The target is the Ig-like C2-type domain of human IgLON family member 5.

Target sequence: PARIVNISSPVTVNEGGNVNLLCLAVGRPEPTVTWRQLRDGFTSEGEILEISDIQRGQAGEYECVTHNGVNSAPDSRRVLVTVNYP

Starting antibody Fv, with heavy (H:) and light (L:) chains each numbered sequentially: VH: QVQLQESGPGLVKPSQTLSLTCTVSAYSITSRDYWNWIRQHPGKGLEWIGYIYYRGITYYNPSLKSRVTISRDTSKNQFSLKLSSVTAADTAVYYCARLERIRRELSWGQGTTLTVSS VL: DIQMTQSPSSLSASVGDRVTITCRASQNVEFLLAWYQQKPGKVPKPLIYSASNLASGVPSRFSGSGSGTDFTLTISSLQPEDVATYFCHQSLPRPWTFGAGTKLELK

Modelled complex:
């Protein structure tokens, strides 16, 4: 089954900055990794989520979801992104 | 141990398209690892060109993005680089390399020298 | 683009010396930092992966440390075969980038 072995710590960034979130998972078969924002339906495929020129409205919890088809409940974890602005 | 071997021309004229192929053995390019092209200019450091990832997803260095295409042929276990509109500045040793996705360790090919000259 | 700054750009040391090479990232790369050794005319060889783990077949005199933005490669007792150029490489923010290298020579 899929298992997350490394994930980025919560991030604080100034508005206009760049965010890179990492989520690494293991399992057999090798899992897919998807990032999503909980409230928007946003998704992005891959271990690295890159957000360029982040705006205050993009702050919040992002969830790494891993899946390899072995079980009905994929492994997932959340990362808080805080955006500072004047 | 994964083995990677670059192949392609050693000399290309300015404005032509460079085409290189990496043949991979002892490991499948359909794995979740990153299949990279990297180059090293004479007397200079290393420059990452881009990768192709599982399911054919690609990412290119923005400095080269308009001129670069990376593709793969899974039936031959090969991935390829095309670099268009070459100039003398593209003269370098070109490496293909596997980045193992968990360790973040590169396994390097043998390198192939490309010279761009009239 | 993320800058990887290596220090020093070159150094000379005697056999048996402790050698320290640093790599500084302009942004957080967490643990996604590796070190490679390259001798003239040869392909780069892995030394350290994930900041601090020895690559296969690498002598125990090599070690890596650091996380985030500041990283160190240490050779505890320099040997003649360690003469080479050393590069750091980060694989988190894209484009992935290398340090400019540290050329290590014997005195």
């Amino acid at each position: 089954p899929a298992r997350i072995v490394n994930i980025s710590s919560p991030v604080t960034v100034n508005e206009g900055g760049n965010v890179n979130l990492l989520c690494l998972a293991v399992g057999r078969p090798e899992p897919t990794v998807t990032w999503r924002q909980l409230r928007d339906g946003f998704t992005s495929e891959g271990e690295i989520l890159e957000i360029s020129d982040i705006q205050r409205g993009q702050a919040g919890e992002y969830e790494c979801v891993t899946h390899n088809g072995v079980n009905s409940a994929p492994d997932s974890r959340r990362v808080l992104v805080t955006v500072n602005y004047p | 141990q994964v083995q990677l071997q670059e192949s392609g021309p050693g000399l290309v004229k300015p404005s032509q398209t460079l085409s290189l192929t990496c043949t991979v053995s002892a490991y499948s390019i359909t794995s979740r690892d990153y299949w990279n092209w990297i180059r090293q200019h004479p007397g200079k450091g290393l420059e990452w060109i881009g990768y192709i990832y599982y399911r054919g997803i690609t990412y290119y260095n923005p400095s080269l993005k308009s001129r670069v295409t990376i593709s793969r042929d899974t039936s031959k276990n090969q991935f390829s680089l095309k670099l268009s509109s070459v100039t003398a500045a593209d003269t370098a040793v070109y490496y293909c390399a596997r980045l193992e996705r968990i360790r973040r360790e590169l396994s390097w090919g043998q390198g192939t020298t490309l010279t761009v000259s009239s | 683009d993320i800058q990887m700054t290596q220090s020093p750009s070159s150094l000379s040391a005697s056999v048996g010396d402790r050698v320290t090479i640093t790599c500084r990232a302009s942004q957080n790369v967490e643990f996604l930092l590796a070190w490679y050794q390259q001798k003239p005319g040869k392909v780069p060889k892995p030394l350290i992966y994930s900041a601090s783990n020895l690559a296969s077949g690498v002598p125990s005199r090599f070690s890596g440390s650091g996380s985030g933005t500041d990283f160190t490669l240490t050779i505890s007792s320099l040997q003649p075969e360690d003469v080479a150029t050393y590069f750091c490489h980060q694989s988190l923010p894209r484009p992935w980038t290398f340090g400019a290298g540290t050329k290590l020579e014997l005195k």

All structures and binding changes here are computational predictions, not measurements.

## Variant 1

What happens when the starting design receives H:Arg32Ser in CDR-H1 and L:Phe31Ser in CDR-L1?

Prediction: The pair is predicted to be helpful and becomes the running best. H:Arg32 lay against target Glu30 and hydrogen-bonded to the backbone there and at Pro31; the smaller serine keeps a hydrogen bond to Glu30. L:Ser31 gives up the phenylalanine's packing on target Asn6, Leu22 and Leu24, while H:Ile102 now reaches Leu24. Neither mutation can be credited separately.

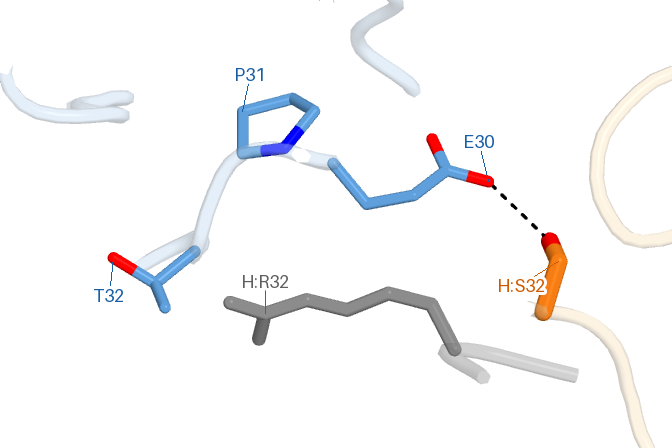
H:Arg32Ser near target Glu30, Pro31 and Thr32, with the old side chain gray, the new one orange and target residues blue. Only one of the repeated predictions is pictured each time, with dashes for its possible hydrogen bonds; some don't hold up in repeat predictions, and the text doesn't count them.

## Variant 2

What does L:Leu92Phe in CDR-L3 do?

Prediction: This variant is predicted to bind better and takes over as the running best. Leucine packed against target Asn20, Leu22 and Ile48. Phenylalanine keeps all three and adds Leu21, so the larger ring probably covers this mostly hydrophobic patch more fully. H:Arg55 also regains a salt bridge to target Glu45 that variant 1 had lost.

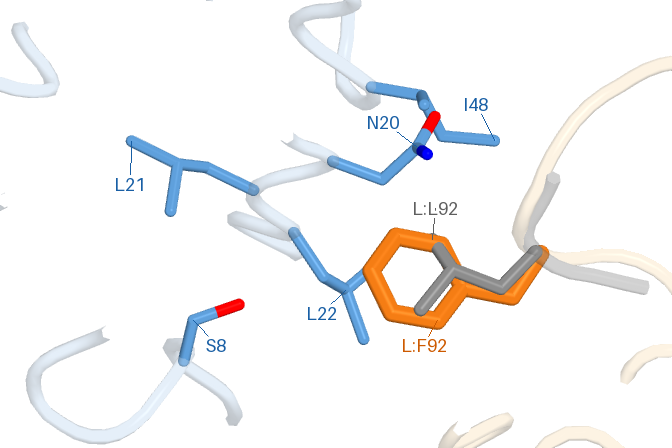
L:Leu92Phe with target Ser8, Asn20, Leu21, Leu22 and Ile48.

## Variant 3

How does H:Tyr53Asn in CDR-H2 fare?

Prediction: It is predicted to be harmless, with no gain, so variant 2 stays. The tyrosine only grazed target Glu47, and the shorter asparagine makes no lasting contact. There was apparently little to lose.

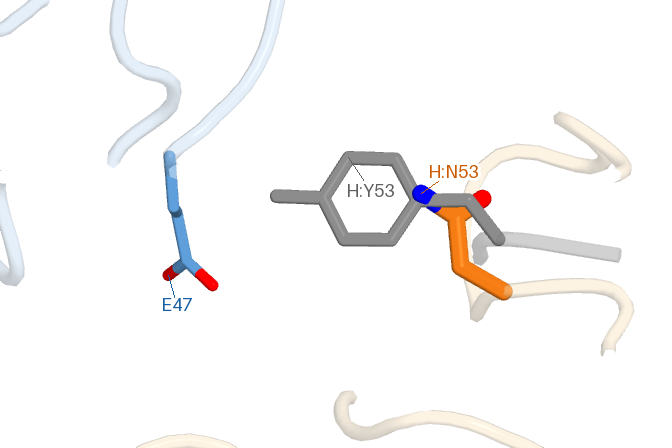
H:Tyr53Asn beside target Glu47.

## Variant 4

What follows from H:Arg104Tyr in CDR-H3 together with L:Trp96Tyr in CDR-L3?

Prediction: The variant is predicted to bind far worse and is dropped. H:Arg104 formed a salt bridge with target Glu47, whereas the neutral tyrosine rests on Leu24. L:Trp96 packed against target Ile48, which its smaller replacement hardly reaches. The lost charge pair, the lost packing or both could be responsible.

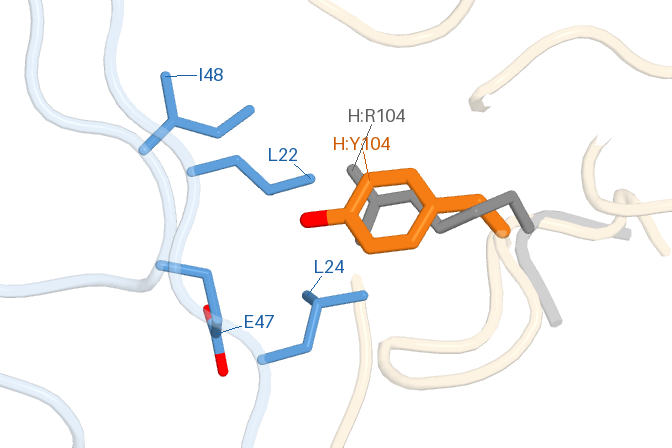
H:Arg104Tyr with target Leu22, Leu24, Glu47 and Ile48.

## Variant 5

What is the effect of H:Tyr34Arg in CDR-H1?

Prediction: A large loss of binding is predicted, and the tyrosine stays. Its hydrogen bond to target Glu47 becomes a salt bridge, which looks attractive on paper. But H:Arg101 and H:Arg104 already pair with that glutamate in the running best, so another positive charge may crowd the site, and the ring's shape may be missed.

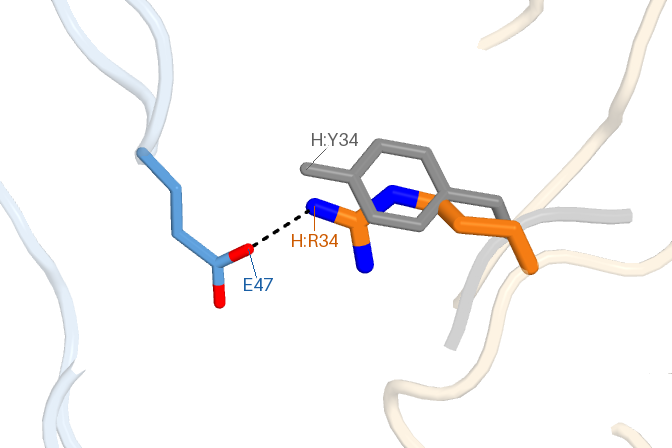
H:Tyr34Arg beside target Glu47.

## Variant 6

How do H:Ser32Arg and the CDR-H3 mutation H:Ile102Val perform together?

Prediction: They are predicted to be harmful and are not kept. The restored arginine replaces serine's hydrogen bond to target Glu30 with backbone hydrogen bonds and packing on Glu30 and Thr32. Valine touches target Val26 as isoleucine did. H:Asp33 now sits near Glu30, a possible repulsion, but the contacts offer no clear cause.

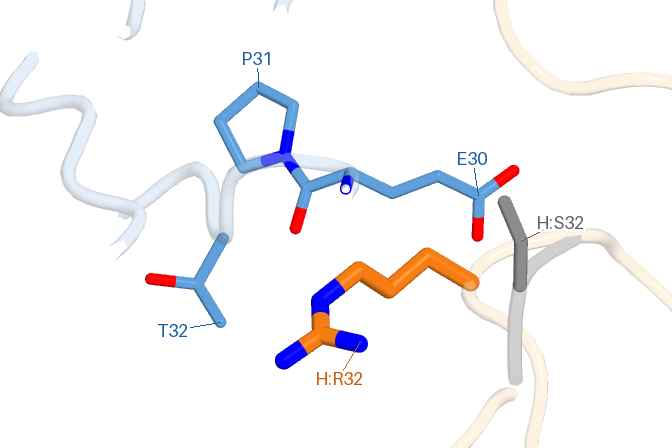
H:Ser32Arg near target Glu30, Pro31 and Thr32, with the old binder laid onto the new pose.

## Variant 7

What about H:Ser32Ala combined with L:Phe92Leu?

Prediction: This combination is predicted to bind worse, leaving variant 2 in place. Alanine has no hydroxyl and loses the hydrogen bond to target Glu30, while leucine loses the contact with target Leu21. Undoing variant 2's gain could be enough to explain the result, so alanine's share is unknown.

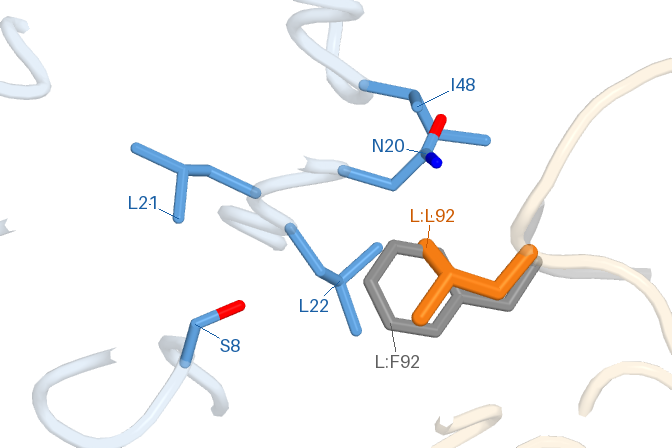
L:Phe92Leu with target Ser8, Asn20, Leu21, Leu22 and Ile48.

## Variant 8

What does H:Ile102Val do alone?

Prediction: Binding is predicted to stay about the same, and the running best is unchanged. Both branched hydrophobic side chains pack against target Val26, so the extra methyl group seems dispensable. This points to H:Arg32 as the likelier problem in variant 6.

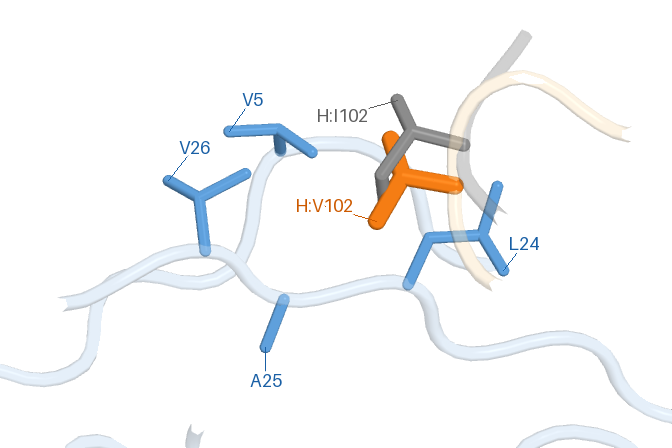
H:Ile102Val with target Val5, Leu24, Ala25 and Val26.

## Variant 9

How does the interface respond to H:Arg101Leu in CDR-H3?

Prediction: The mutation is predicted to be harmful and is set aside. Arginine formed salt bridges with target Glu30 and Glu47, packed on Glu47 and hydrogen-bonded to the backbone of Ala25. Leucine keeps only the packing, which suggests that this acidic site rewards a positive charge.

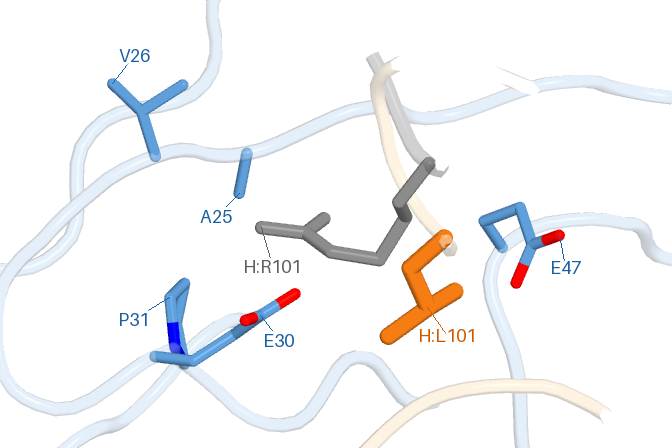
H:Arg101Leu with target Ala25, Val26, Glu30, Pro31 and Glu47.

## Variant 10

What comes of H:Arg55His in CDR-H2 plus L:Leu32Ile in CDR-L1?

Prediction: The pair is predicted to be harmless but no improvement, so it is not carried forward. Histidine keeps arginine's contact with target Thr32 and loses the salt bridge to Glu45. Isoleucine, like leucine, packs on target Leu22. The H:Arg104 salt bridge to Glu47 also disappears, so neither bridge seems essential, although new hydrogen bonds from H:Tyr53 and H:Arg101 may compensate.

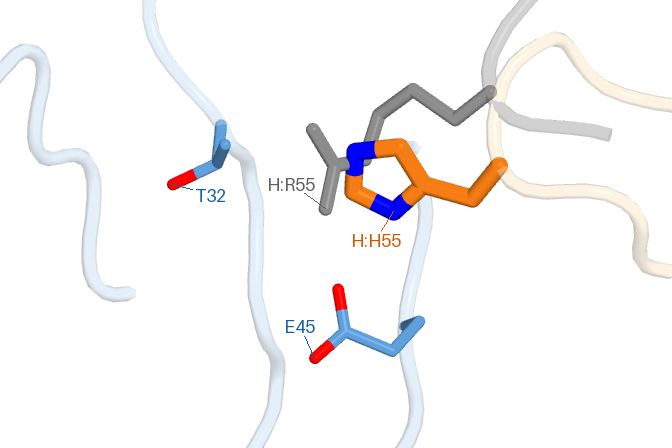
H:Arg55His with target Thr32 and Glu45.

## Variant 11

Where does H:Arg101Gly leave the design?

Prediction: It is predicted to bind far worse, and arginine is retained. Both salt bridges, the backbone hydrogen bond and the packing vanish, and glycine merely brushes target Leu24, Glu30 and Glu47. The larger penalty than with leucine suggests that bulk matters as well as charge; glycine may also loosen the loop.

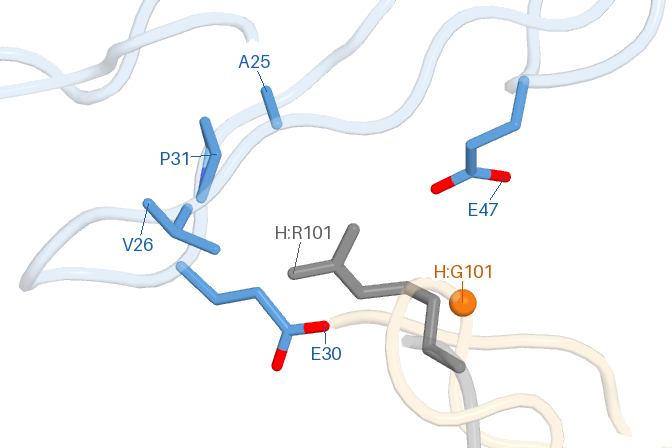
H:Arg101Gly with target Ala25, Val26, Glu30, Pro31 and Glu47.

## Variant 12

What results from L:Ser91His and L:Arg94Lys, both in CDR-L3?

Prediction: They are predicted to be very harmful and are discarded. L:Arg94 packed on target Ile48 and formed a salt bridge with Glu50; lysine, despite its charge, only lies against Glu50. Histidine, like serine, scarcely meets Ile48. Arginine's reach and broad charged tip may be needed, though the histidine's added bulk could also be at fault.

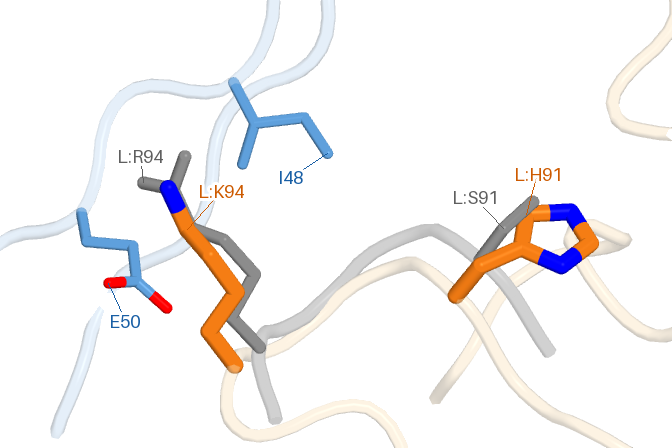
L:Arg94Lys and L:Ser91His with target Ile48 and Glu50.

## Variant 13

How does the pairing of H:Arg55Ser and H:Arg101Asn turn out?

Prediction: Much weaker binding is predicted, so variant 2 stands. H:Ser55 offers a hydrogen bond to target Glu45 in place of a salt bridge and packing. H:Asn101 hydrogen-bonds to target Glu30 but no longer holds Glu47. Variants 9 to 11 make H:Arg101 the likelier loss, though removing two positive charges from this acidic face may compound it.

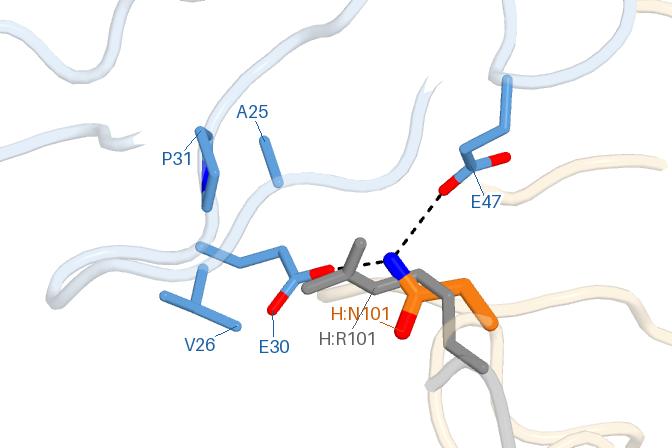
H:Arg101Asn with target Ala25, Val26, Glu30, Pro31 and Glu47.

## Variant 14

What changes with H:Tyr59Trp in CDR-H2 and L:Pro93Ile in CDR-L3?

Prediction: Predicted binding is essentially unchanged, and neither mutation is adopted. Tryptophan loses tyrosine's hydrogen bond to target Glu50, while isoleucine takes over proline's packing on target Asn20. Both positions appear tolerant, unless opposing effects cancel.

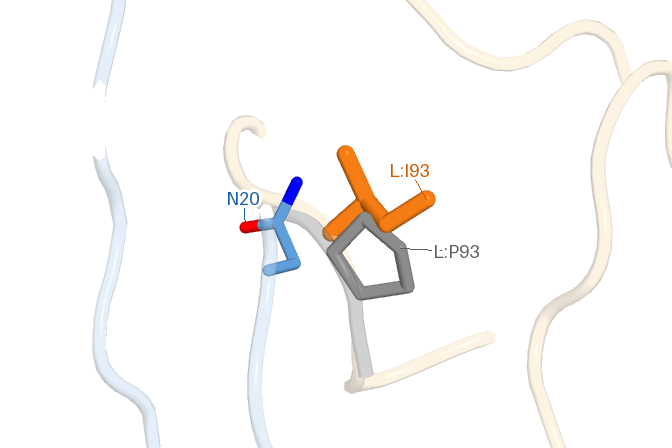
L:Pro93Ile beside target Asn20.

## Variant 15

What is the outcome of H:Tyr34Lys with L:Trp96Leu?

Prediction: The variant is predicted to bind much worse and is rejected. Lysine turns the hydrogen bond to target Glu47 into a salt bridge, and leucine loses tryptophan's packing on target Ile48. These changes echo variants 5 and 4 respectively, so either or both may do the damage.

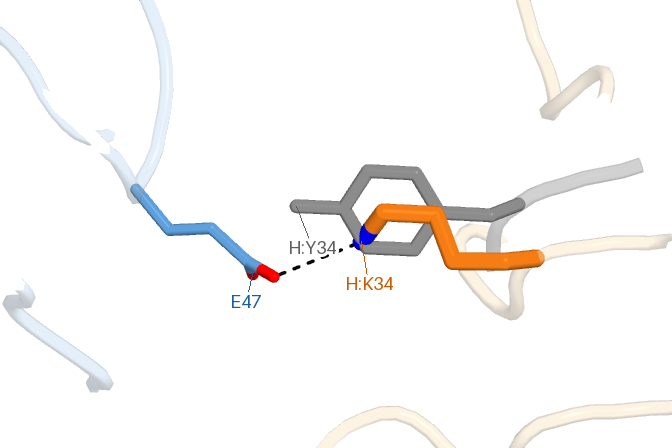
H:Tyr34Lys beside target Glu47.

## Variant 16

What happens when H:Ile57Arg in CDR-H2 accompanies H:Ile102Val?

Prediction: The pair is predicted to be helpful and becomes the running best. H:Val102 keeps the contact with target Val26 and was neutral alone, which points to the arginine. Yet H:Arg57 only skims target Ser44 and Glu45, whereas isoleucine packed on Glu45. Longer-range attraction to the acidic surface may help, as may H:Tyr53 settling against Glu45 and Gly46, but the contacts do not decide the matter.

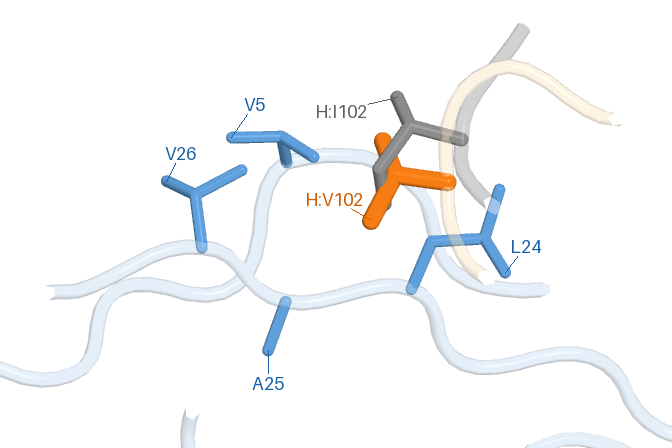
H:Ile102Val with target Val5, Leu24, Ala25 and Val26.

## What the predictions favor

Variant 16 is the best design overall, carrying H:Arg32Ser, H:Ile57Arg, H:Ile102Val, L:Phe31Ser and L:Leu92Phe. It is predicted to bind far better than the start, and its modelled interface is confident.

Final sequence: VH: QVQLQESGPGLVKPSQTLSLTCTVSAYSITSSDYWNWIRQHPGKGLEWIGYIYYRGRTYYNPSLKSRVTISRDTSKNQFSLKLSSVTAADTAVYYCARLERVRRELSWGQGTTLTVSS VL: DIQMTQSPSSLSASVGDRVTITCRASQNVESLLAWYQQKPGKVPKPLIYSASNLASGVPSRFSGSGSGTDFTLTISSLQPEDVATYFCHQSFPRPWTFGAGTKLELK

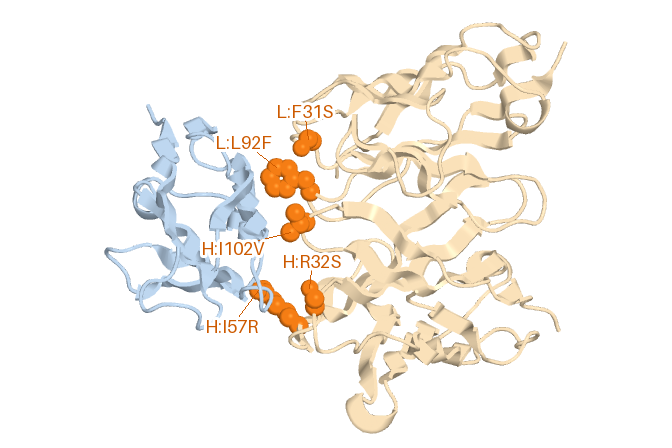
The final complex, with the target pale blue, the binder pale orange and side chains that differ from the start as orange spheres.

On the target's acidic side, the predictions favor arginine at H:101, bridging Glu30 and Glu47, with tyrosine at H:34 hydrogen-bonding to Glu47. Serine suits H:32 better than arginine, and arginine appears useful at H:57.

On the hydrophobic side, they favor phenylalanine at L:92 across target Asn20, Leu21, Leu22 and Ile48. Tryptophan at L:96 on Ile48 and arginine at L:94, reaching Glu50, also look worth keeping, as does H:Arg104, though each was changed only alongside another mutation. Isoleucine or valine serves at H:102 against target Val26, and H:53, H:55, H:59, L:32 and L:93 seem to allow some variation.

The predictions argue against removing charge or bulk at H:101, shrinking the aromatics at L:92 and L:96, and placing a positive residue at H:34, even though it makes a salt bridge.